How does an antibody hold a surface where charged side chains, greasy patches and exposed backbone sit side by side? This site, on a putative pre-16S rRNA nuclease from the Parcubacteria group, mixes helices, strands and loops, and a binder has to cover its hydrocarbon without stranding its polar groups.

The target: MNLLAVDFGEKNIGLAFCDTEIKLPLSLESLRVETEEQALQEISETIKSRNIELAVFGLPLNFEFKETKQSQKTRDFAAKLEEKLGVKIYFINEVLSSLLASRLKESSKNTHSSSALLLLEDYLDKLEEQAK

The starting antibody Fv: VH: EVKLVESGGGLVQPGGSLKLSCAASGITFSKSRMSWVRQTPEKRLEWVAYISRGGGQIYYPDTVKGRFTISRDNAKNSLYLQMSSLRSEDTAMYYCARADSRQSIRPPFDVWGAGTTVTVSS VL: DIQMTQSPSSLSASLGGKVTITCKASQDVLLFVAWYQHKPGKGPRLLIQYTNELEPDIPSRFTGSGSGRDYSFSISNLEPEDIAIYYCLQDLKGSTFGGGTQLEIK

The two are predicted to dock like this:
Amino acid sequence: MNLLAVDFGEKNIGLAFCDTEIKLPLSLESLRVETEEQALQEISETIKSRNIELAVFGLPLNFEFKETKQSQKTRDFAAKLEEKLGVKIYFINEVLSSLLASRLKESSKNTHSSSALLLLEDYLDKLEEQAK
Amino acid sequence: EVKLVESGGGLVQPGGSLKLSCAASGITFSKSRMSWVRQTPEKRLEWVAYISRGGGQIYYPDTVKGRFTISRDNAKNSLYLQMSSLRSEDTAMYYCARADSRQSIRPPFDVWGAGTTVTVSS
Amino acid sequence: DIQMTQSPSSLSASLGGKVTITCKASQDVLLFVAWYQHKPGKGPRLLIQYTNELEPDIPSRFTGSGSGRDYSFSISNLEPEDIAIYYCLQDLKGSTFGGGTQLEIK
Repeated sequence: MNLLAVDFGEKNIGLAFCDTEIKLPLSLESLRVETEEQALQEISETIKSRNIELAVFGLPLNFEFKETKQSQKTRDFAAKLEEKLGVKIYFINEVLSSLLASRLKESSKNTHSSSALLLLEDYLDKLEEQAK
Repeated sequence: EVKLVESGGGLVQPGGSLKLSCAASGITFSKSRMSWVRQTPEKRLEWVAYISRGGGQIYYPDTVKGRFTISRDNAKNSLYLQMSSLRSEDTAMYYCARADSRQSIRPPFDVWGAGTTVTVSS
Repeated sequence: DIQMTQSPSSLSASLGGKVTITCKASQDVLLFVAWYQHKPGKGPRLLIQYTNELEPDIPSRFTGSGSGRDYSFSISNLEPEDIAIYYCLQDLKGSTFGGGTQLEIK
């Protein structure tokens, strides 16, 4: 199954890809966008060209696991993407996880697609934990 | 209080048509993804239609594709299922269901009505 | 189409006991398995989504587990109100229910 991880931002969007049968995650070229419509169009093209069946979005909840302005913007964008393409979407809670801790250590060097790759790796780790 | 109420079920002959309705209350219907799911006399559950919150995505399983049409009227908080070319195997209890969750977009079905019965018989 | 093979088709158990129901998918469903309870005269009730995530107001005596193609659902400390038909659902590709399990209490 072809899986896309999305690190959503209004101007910069990180992308990572995995075929869950090969289990070799790859960062993709980050998107820099001026408008939401451009973001929808460019992500739509990626989903179509890579036959993506599941998109995984990080939700930046607060320390109390409550929605933030950014988590609500992420949900709103994902809803528009599903309305346009019908892609299945799963949300990963980004509270103080190992992914967040890694981002804090690496913040000066991270690209948005490197952050999407870390998100995807965290998701794959959760799948492995459930198997145990 | 979230509530989904189906109506429009009844007895129809094979080849006939029937339109089901579902009235929603206690939810923001225009922000909800919706489905129809049926339970056969053998107690099997079968998904039969999906519609996204704006109607931009509509899906059917092959068993009903071309015969059933899902639609919605967000101003009236209503979901519809137009059924045509009905067959005996379409006999079932039909449920209106919200296809949303906090963790994903598109199923699972988290809110259901009590159903309306459709009987297709000579 | 992804098929869900649910076992057993019926169960009988004692109050306070524990039962386990299984579903096997025809392919990997990436933990996208939900469990439903269905009682006469009502719509189905979602108990568990994403393999093991309990819905609000569902008692912790309902549990789910699994991965890949193999999923399980258990009810511990059985109560009379648990008499129902239980269904698994995969929702990764389309939506496919298992055949159902009728639970009865002796």

Antibody residues carry H: or L: for the heavy or light chain, numbered sequentially along each, while target residues have no prefix. Each design mutates the parent, the best sequence so far. Every structure and binding verdict here is computed, and none is measured.

The predicted affinity of H:Q103->G, in CDR-H3, comes out behind the parent. Glutamine and glycine both make a backbone-to-backbone hydrogen bond with F91, so the contacts don't explain the drop. Glycine may leave the loop too flexible.

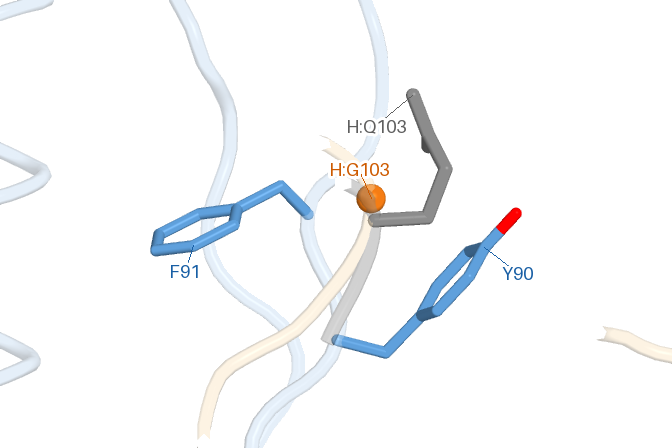
H:Q103->G beside Y90 and F91, with the old side chain gray, the new one orange and target residues blue. The close-ups each come from a single predicted structure, whose polar contacts are dashed; the discussion ignores those that don't recur across predictions.

With L:L92->Q in CDR-L3, the antibody is predicted to bind more loosely. Glutamine still rests against M1, but neighboring L:K93 loses its salt bridge to the target's E53. An amide is probably also a poorer partner for methionine than leucine is.

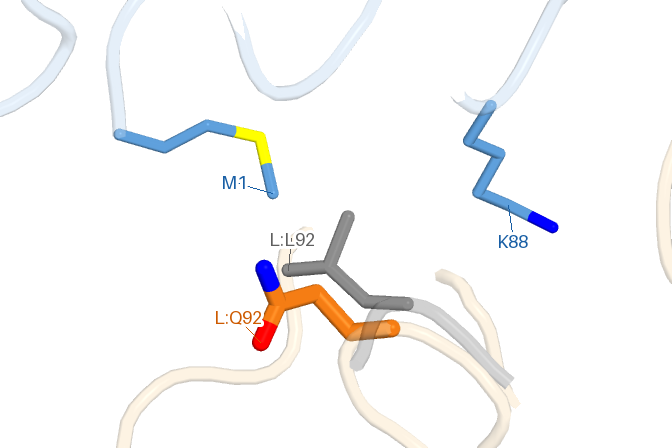
L:L92->Q with M1 and K88.

The bottom line on L:N52->L, in CDR-L2, is no real change in predicted binding. Asparagine only grazes Q130, while leucine settles against it. Extra hydrocarbon on this polar side chain seems to buy little, and the parent stays.

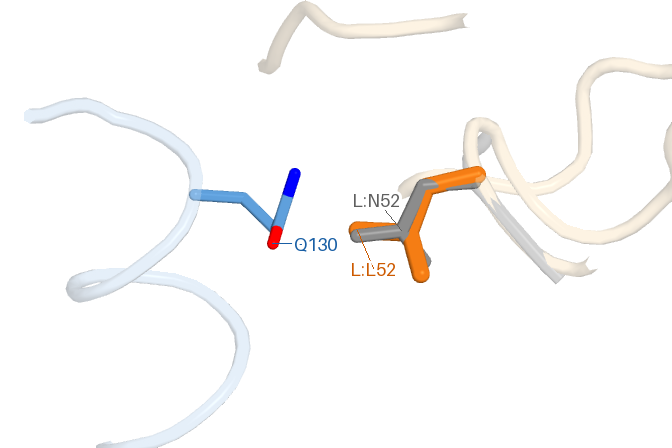
L:N52->L next to Q130.

In the presence of H:R106->L, modelled binding appears sharply diminished, with no reliable pose. This CDR-H3 arginine lies against E82 and hydrogen-bonds to the backbone of G86, while its own backbone bonds to K88. Leucine offers neither a side-chain donor nor a positive charge beside the acid, which likely matters.

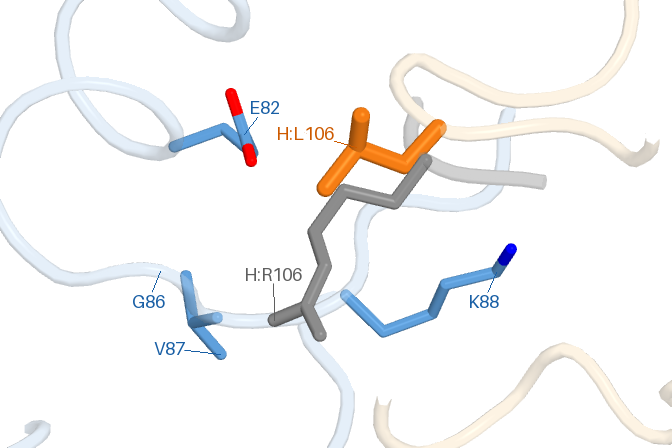
H:R106->L among E82, G86, V87 and K88.

Predicted affinity declines with L:E53->W in CDR-L2. The glutamate hardly reaches Y90, whereas tryptophan makes real contact with it. That new contact doesn't account for the decline, though losing the charge might.

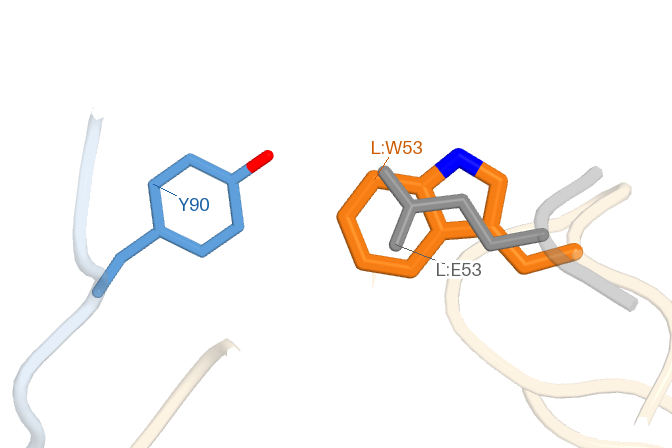
L:E53->W beside Y90.

The takeaway for L:L31->I, in CDR-L1, is that computed binding deteriorates. Isoleucine keeps leucine's contacts with L127 and Q130 and adds K126. Nearby, the L:L30 backbone bonds to Y123 and L:T51 reaches Q130. The gains leave the result unexplained, a reminder that touching more need not mean fitting better.

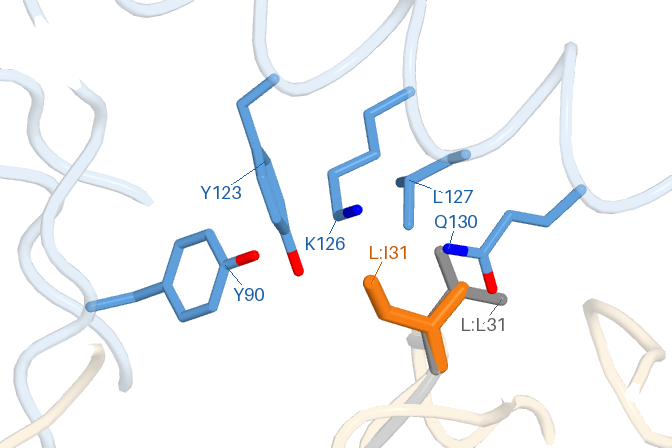
L:L31->I with Y123, K126, L127 and Q130.

The L:F32->Y variant comes out far behind in predicted affinity and yields no trustworthy pose. This CDR-L1 phenylalanine nestles against L54, K88 and Y90. Tyrosine adds only a hydroxyl at the ring's tip, where it may lack room or a partner.

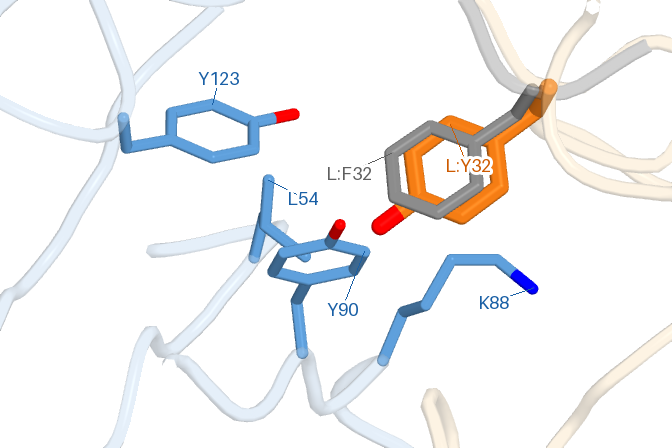
L:F32->Y among L54, K88, Y90 and Y123.

With H:I105->T in CDR-H3, the antibody is expected to bind much like the parent, which is kept. Threonine gives up isoleucine's contacts with A78, A79 and F91, but retains E82, I89 and the backbone pairing with I89. Elsewhere, H:R106 slips off E82 and L:D91 loses its salt bridge to K88. A new hydrogen bond from the hydroxyl to the I89 backbone may compensate.

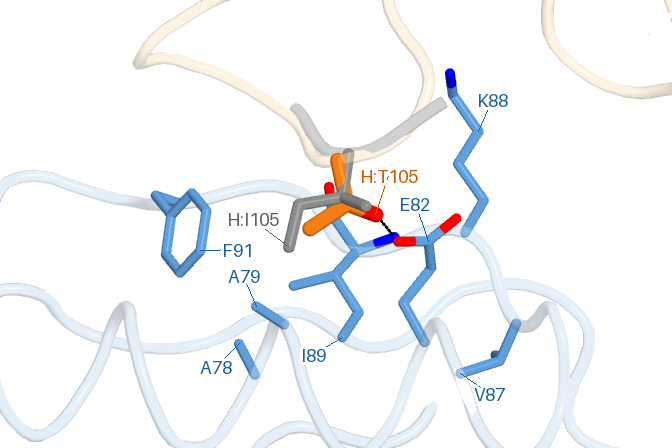
H:I105->T with A78, A79, E82, I89 and F91.

For H:S104->W, also in CDR-H3, the forecast is poorer binding. Serine touches Y90, and tryptophan touches both Y90 and I89. The H:Q103 side chain gains a bond to the F91 backbone, but L:F32 loses Y90. The big ring seems to win its place at a neighbor's expense.

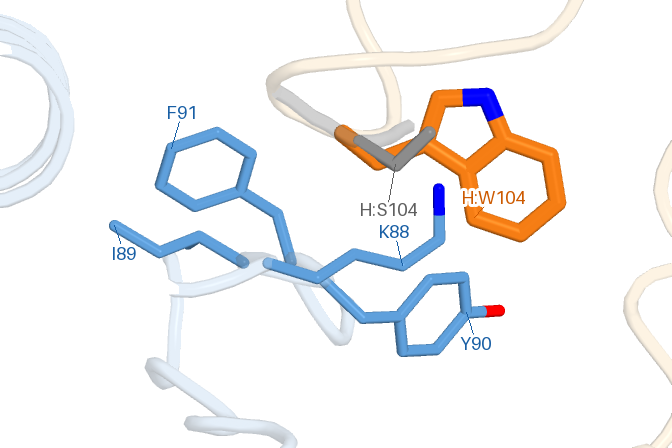
H:S104->W with K88, I89, Y90 and F91.

With L:F32->L, predicted binding is greatly diminished. Leucine loses L54 and Y90 and only brushes K88, although L:Y50 now leans on Y123. Hydrophobicity alone apparently cannot replace the reach and flat face of a ring.

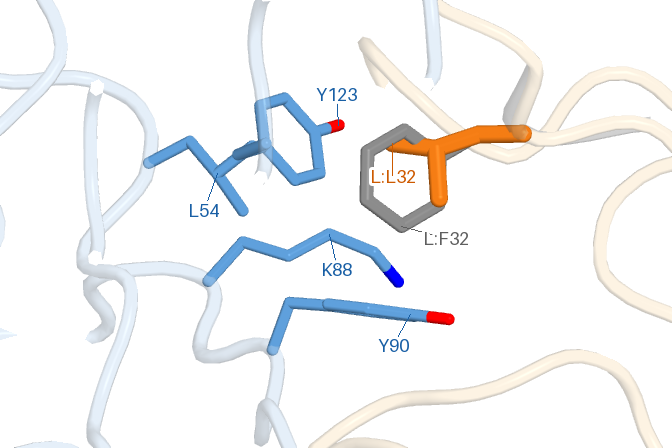
L:F32->L with L54, K88, Y90 and Y123.

Predicted affinity improves with L:F32->W, and this design becomes the parent. Tryptophan keeps L54, K88 and Y90 and adds a hydrogen bond to Y123, while H:Q103 gains one to the F91 backbone. There are costs: L:D91 loses its salt bridge to K88, and H:R106 sits close to that like-charged lysine. The indole plausibly supplies the broad face leucine lacks, with a donor better placed than tyrosine's hydroxyl.

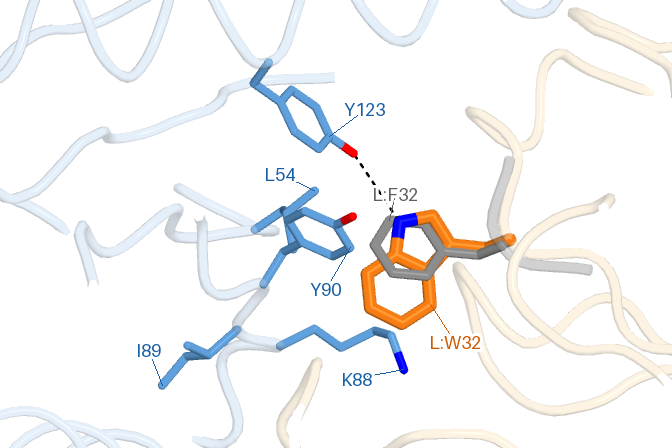
L:F32->W among L54, K88, Y90 and Y123.

Modelled binding deteriorates badly with H:S52->R, leaving no dependable pose. This CDR-H2 serine hydrogen-bonds to E83, as does the backbone from H:R53 through H:G56. Arginine looks like a natural partner for glutamate, but is probably too large for a loop wrapped so closely around it.

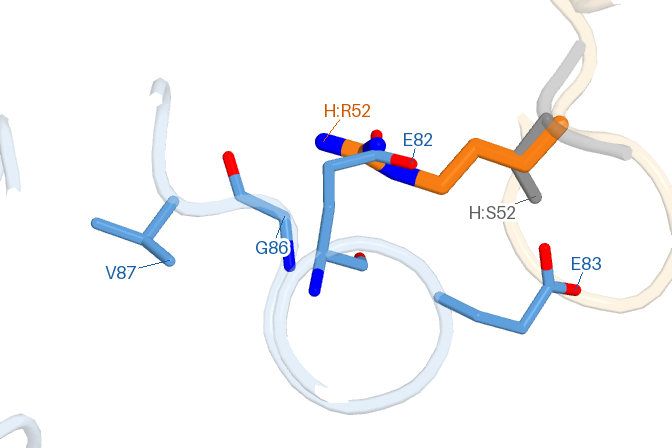
H:S52->R laid onto the parent's pose, with E82, E83, G86 and V87.

On the tryptophan-bearing parent, H:Q103->G comes out far behind in computed affinity. Here glutamine lies against Y90 and hydrogen-bonds to it, and engages the F91 backbone through both side chain and main chain. Glycine trades all that for a backbone bond to R75. H:R106 also leaves E82, though the L:D91 salt bridge to K88 returns. Having more to lose may explain the steeper fall.

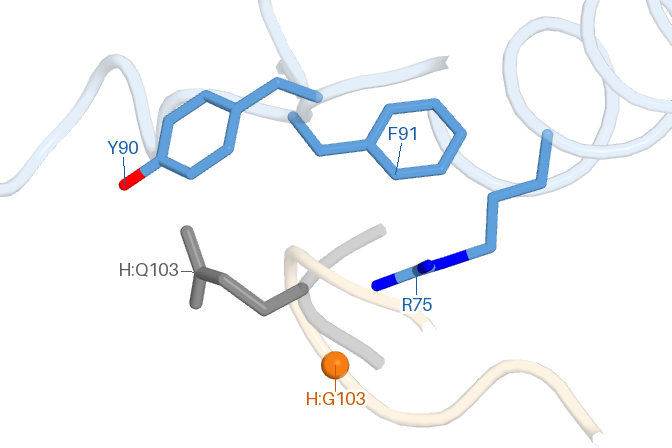
H:Q103->G with R75, Y90 and F91.

With L:L31->N, the antibody is predicted to bind more tightly, and the mutation joins L:W32 in the parent. Asparagine keeps leucine's contacts with L127 and Q130 while adding hydrogen bonds to Q130 and the L127 backbone. CDR-L2 engages too: the L:Y50 backbone bonds to Q130, and L:T51 and L:N52 close against it. The end of this helix seems to reward polar partners, which neither leucine nor isoleucine supplies.

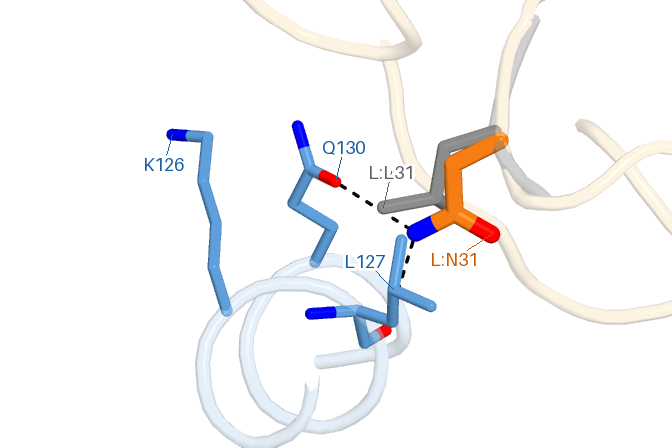
L:L31->N with K126, L127 and Q130.

The bottom line on L:L30->Q is much poorer predicted binding, with no convincing pose. This CDR-L1 leucine rests on M1 and T20, and an amide presumably suits that spot badly. Adjacent positions in one loop can prefer quite different chemistry.

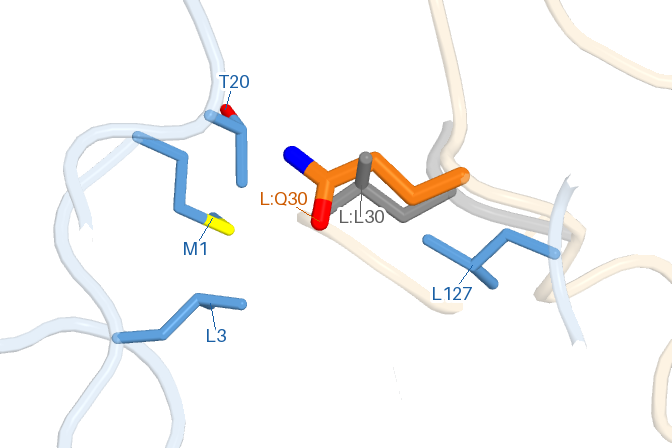
L:L30->Q laid onto the parent's pose, with M1, L3, T20 and L127.

In the presence of H:I105->M, computed binding appears heavily diminished. Methionine keeps the backbone pairing with I89 and most of isoleucine's contacts, but loses A78. Over in CDR-H2, H:R53 loses its backbone bond to E83 and H:Q57 no longer rests on that glutamate. Since threonine is tolerated on the starting antibody, a compact, beta-branched shape may matter more than greasiness.

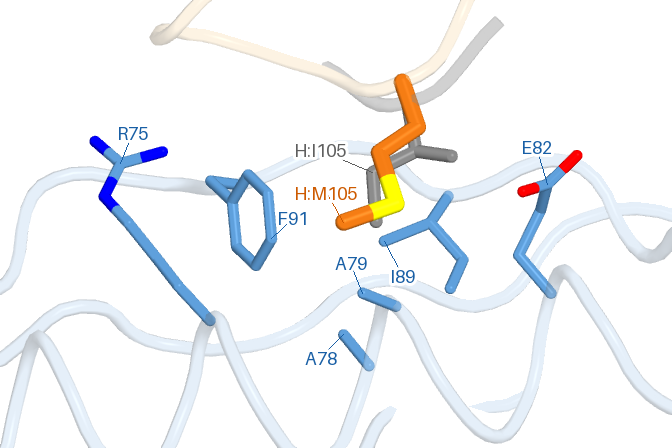
H:I105->M with A78, A79, E82, I89 and F91.

Predicted affinity falls steeply when H:Q103->G is made on the parent carrying L:N31 and L:W32. Glutamine's hold on Y90 and its backbone pairing with F91 shrink to a faint touch on F91, and L:W32 loses its bond to Y123. The glutamine may help steady both loops.

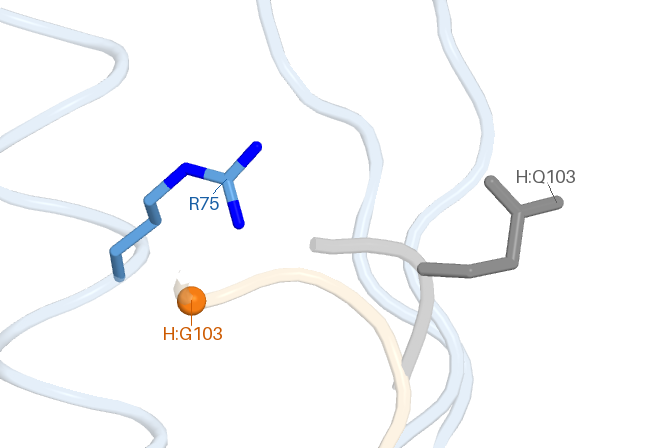
H:Q103->G with R75, the parent laid onto the new pose.

The best design overall carries L:L31->N + L:F32->W. It has a confidently modelled interface and is predicted to bind better than the start.

Its sequence: VH: EVKLVESGGGLVQPGGSLKLSCAASGITFSKSRMSWVRQTPEKRLEWVAYISRGGGQIYYPDTVKGRFTISRDNAKNSLYLQMSSLRSEDTAMYYCARADSRQSIRPPFDVWGAGTTVTVSS VL: DIQMTQSPSSLSASLGGKVTITCKASQDVLNWVAWYQHKPGKGPRLLIQYTNELEPDIPSRFTGSGSGRDYSFSISNLEPEDIAIYYCLQDLKGSTFGGGTQLEIK

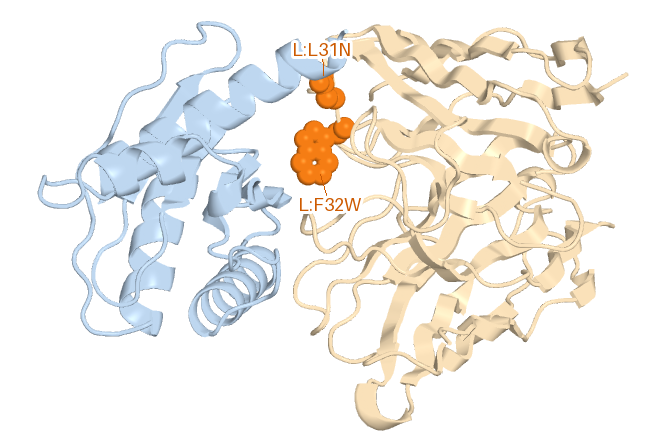
The whole complex, with the target pale blue, the antibody pale orange and side chains that differ from the start as orange spheres.

So what does this target want? The predictions favor a CDR-H3 that pairs its backbone with the strand from K88 to F91, using glutamine at H:103, a small residue at H:104, beta-branched isoleucine or threonine at H:105, and arginine at H:106. They also favor keeping little H:S52 in the loop that cradles E83.

On the light chain, they favor tryptophan at L:32 to cover L54, K88 and Y90 while bonding to Y123, asparagine at L:31 for L127 and Q130, and leucines at L:30 and L:92 against M1. They argue against glycine at H:103, leucine at H:106, tyrosine or leucine at L:32, and glutamine against M1. They also discourage longer or bulkier side chains at H:52, H:104, H:105 and L:53, even where these add contact.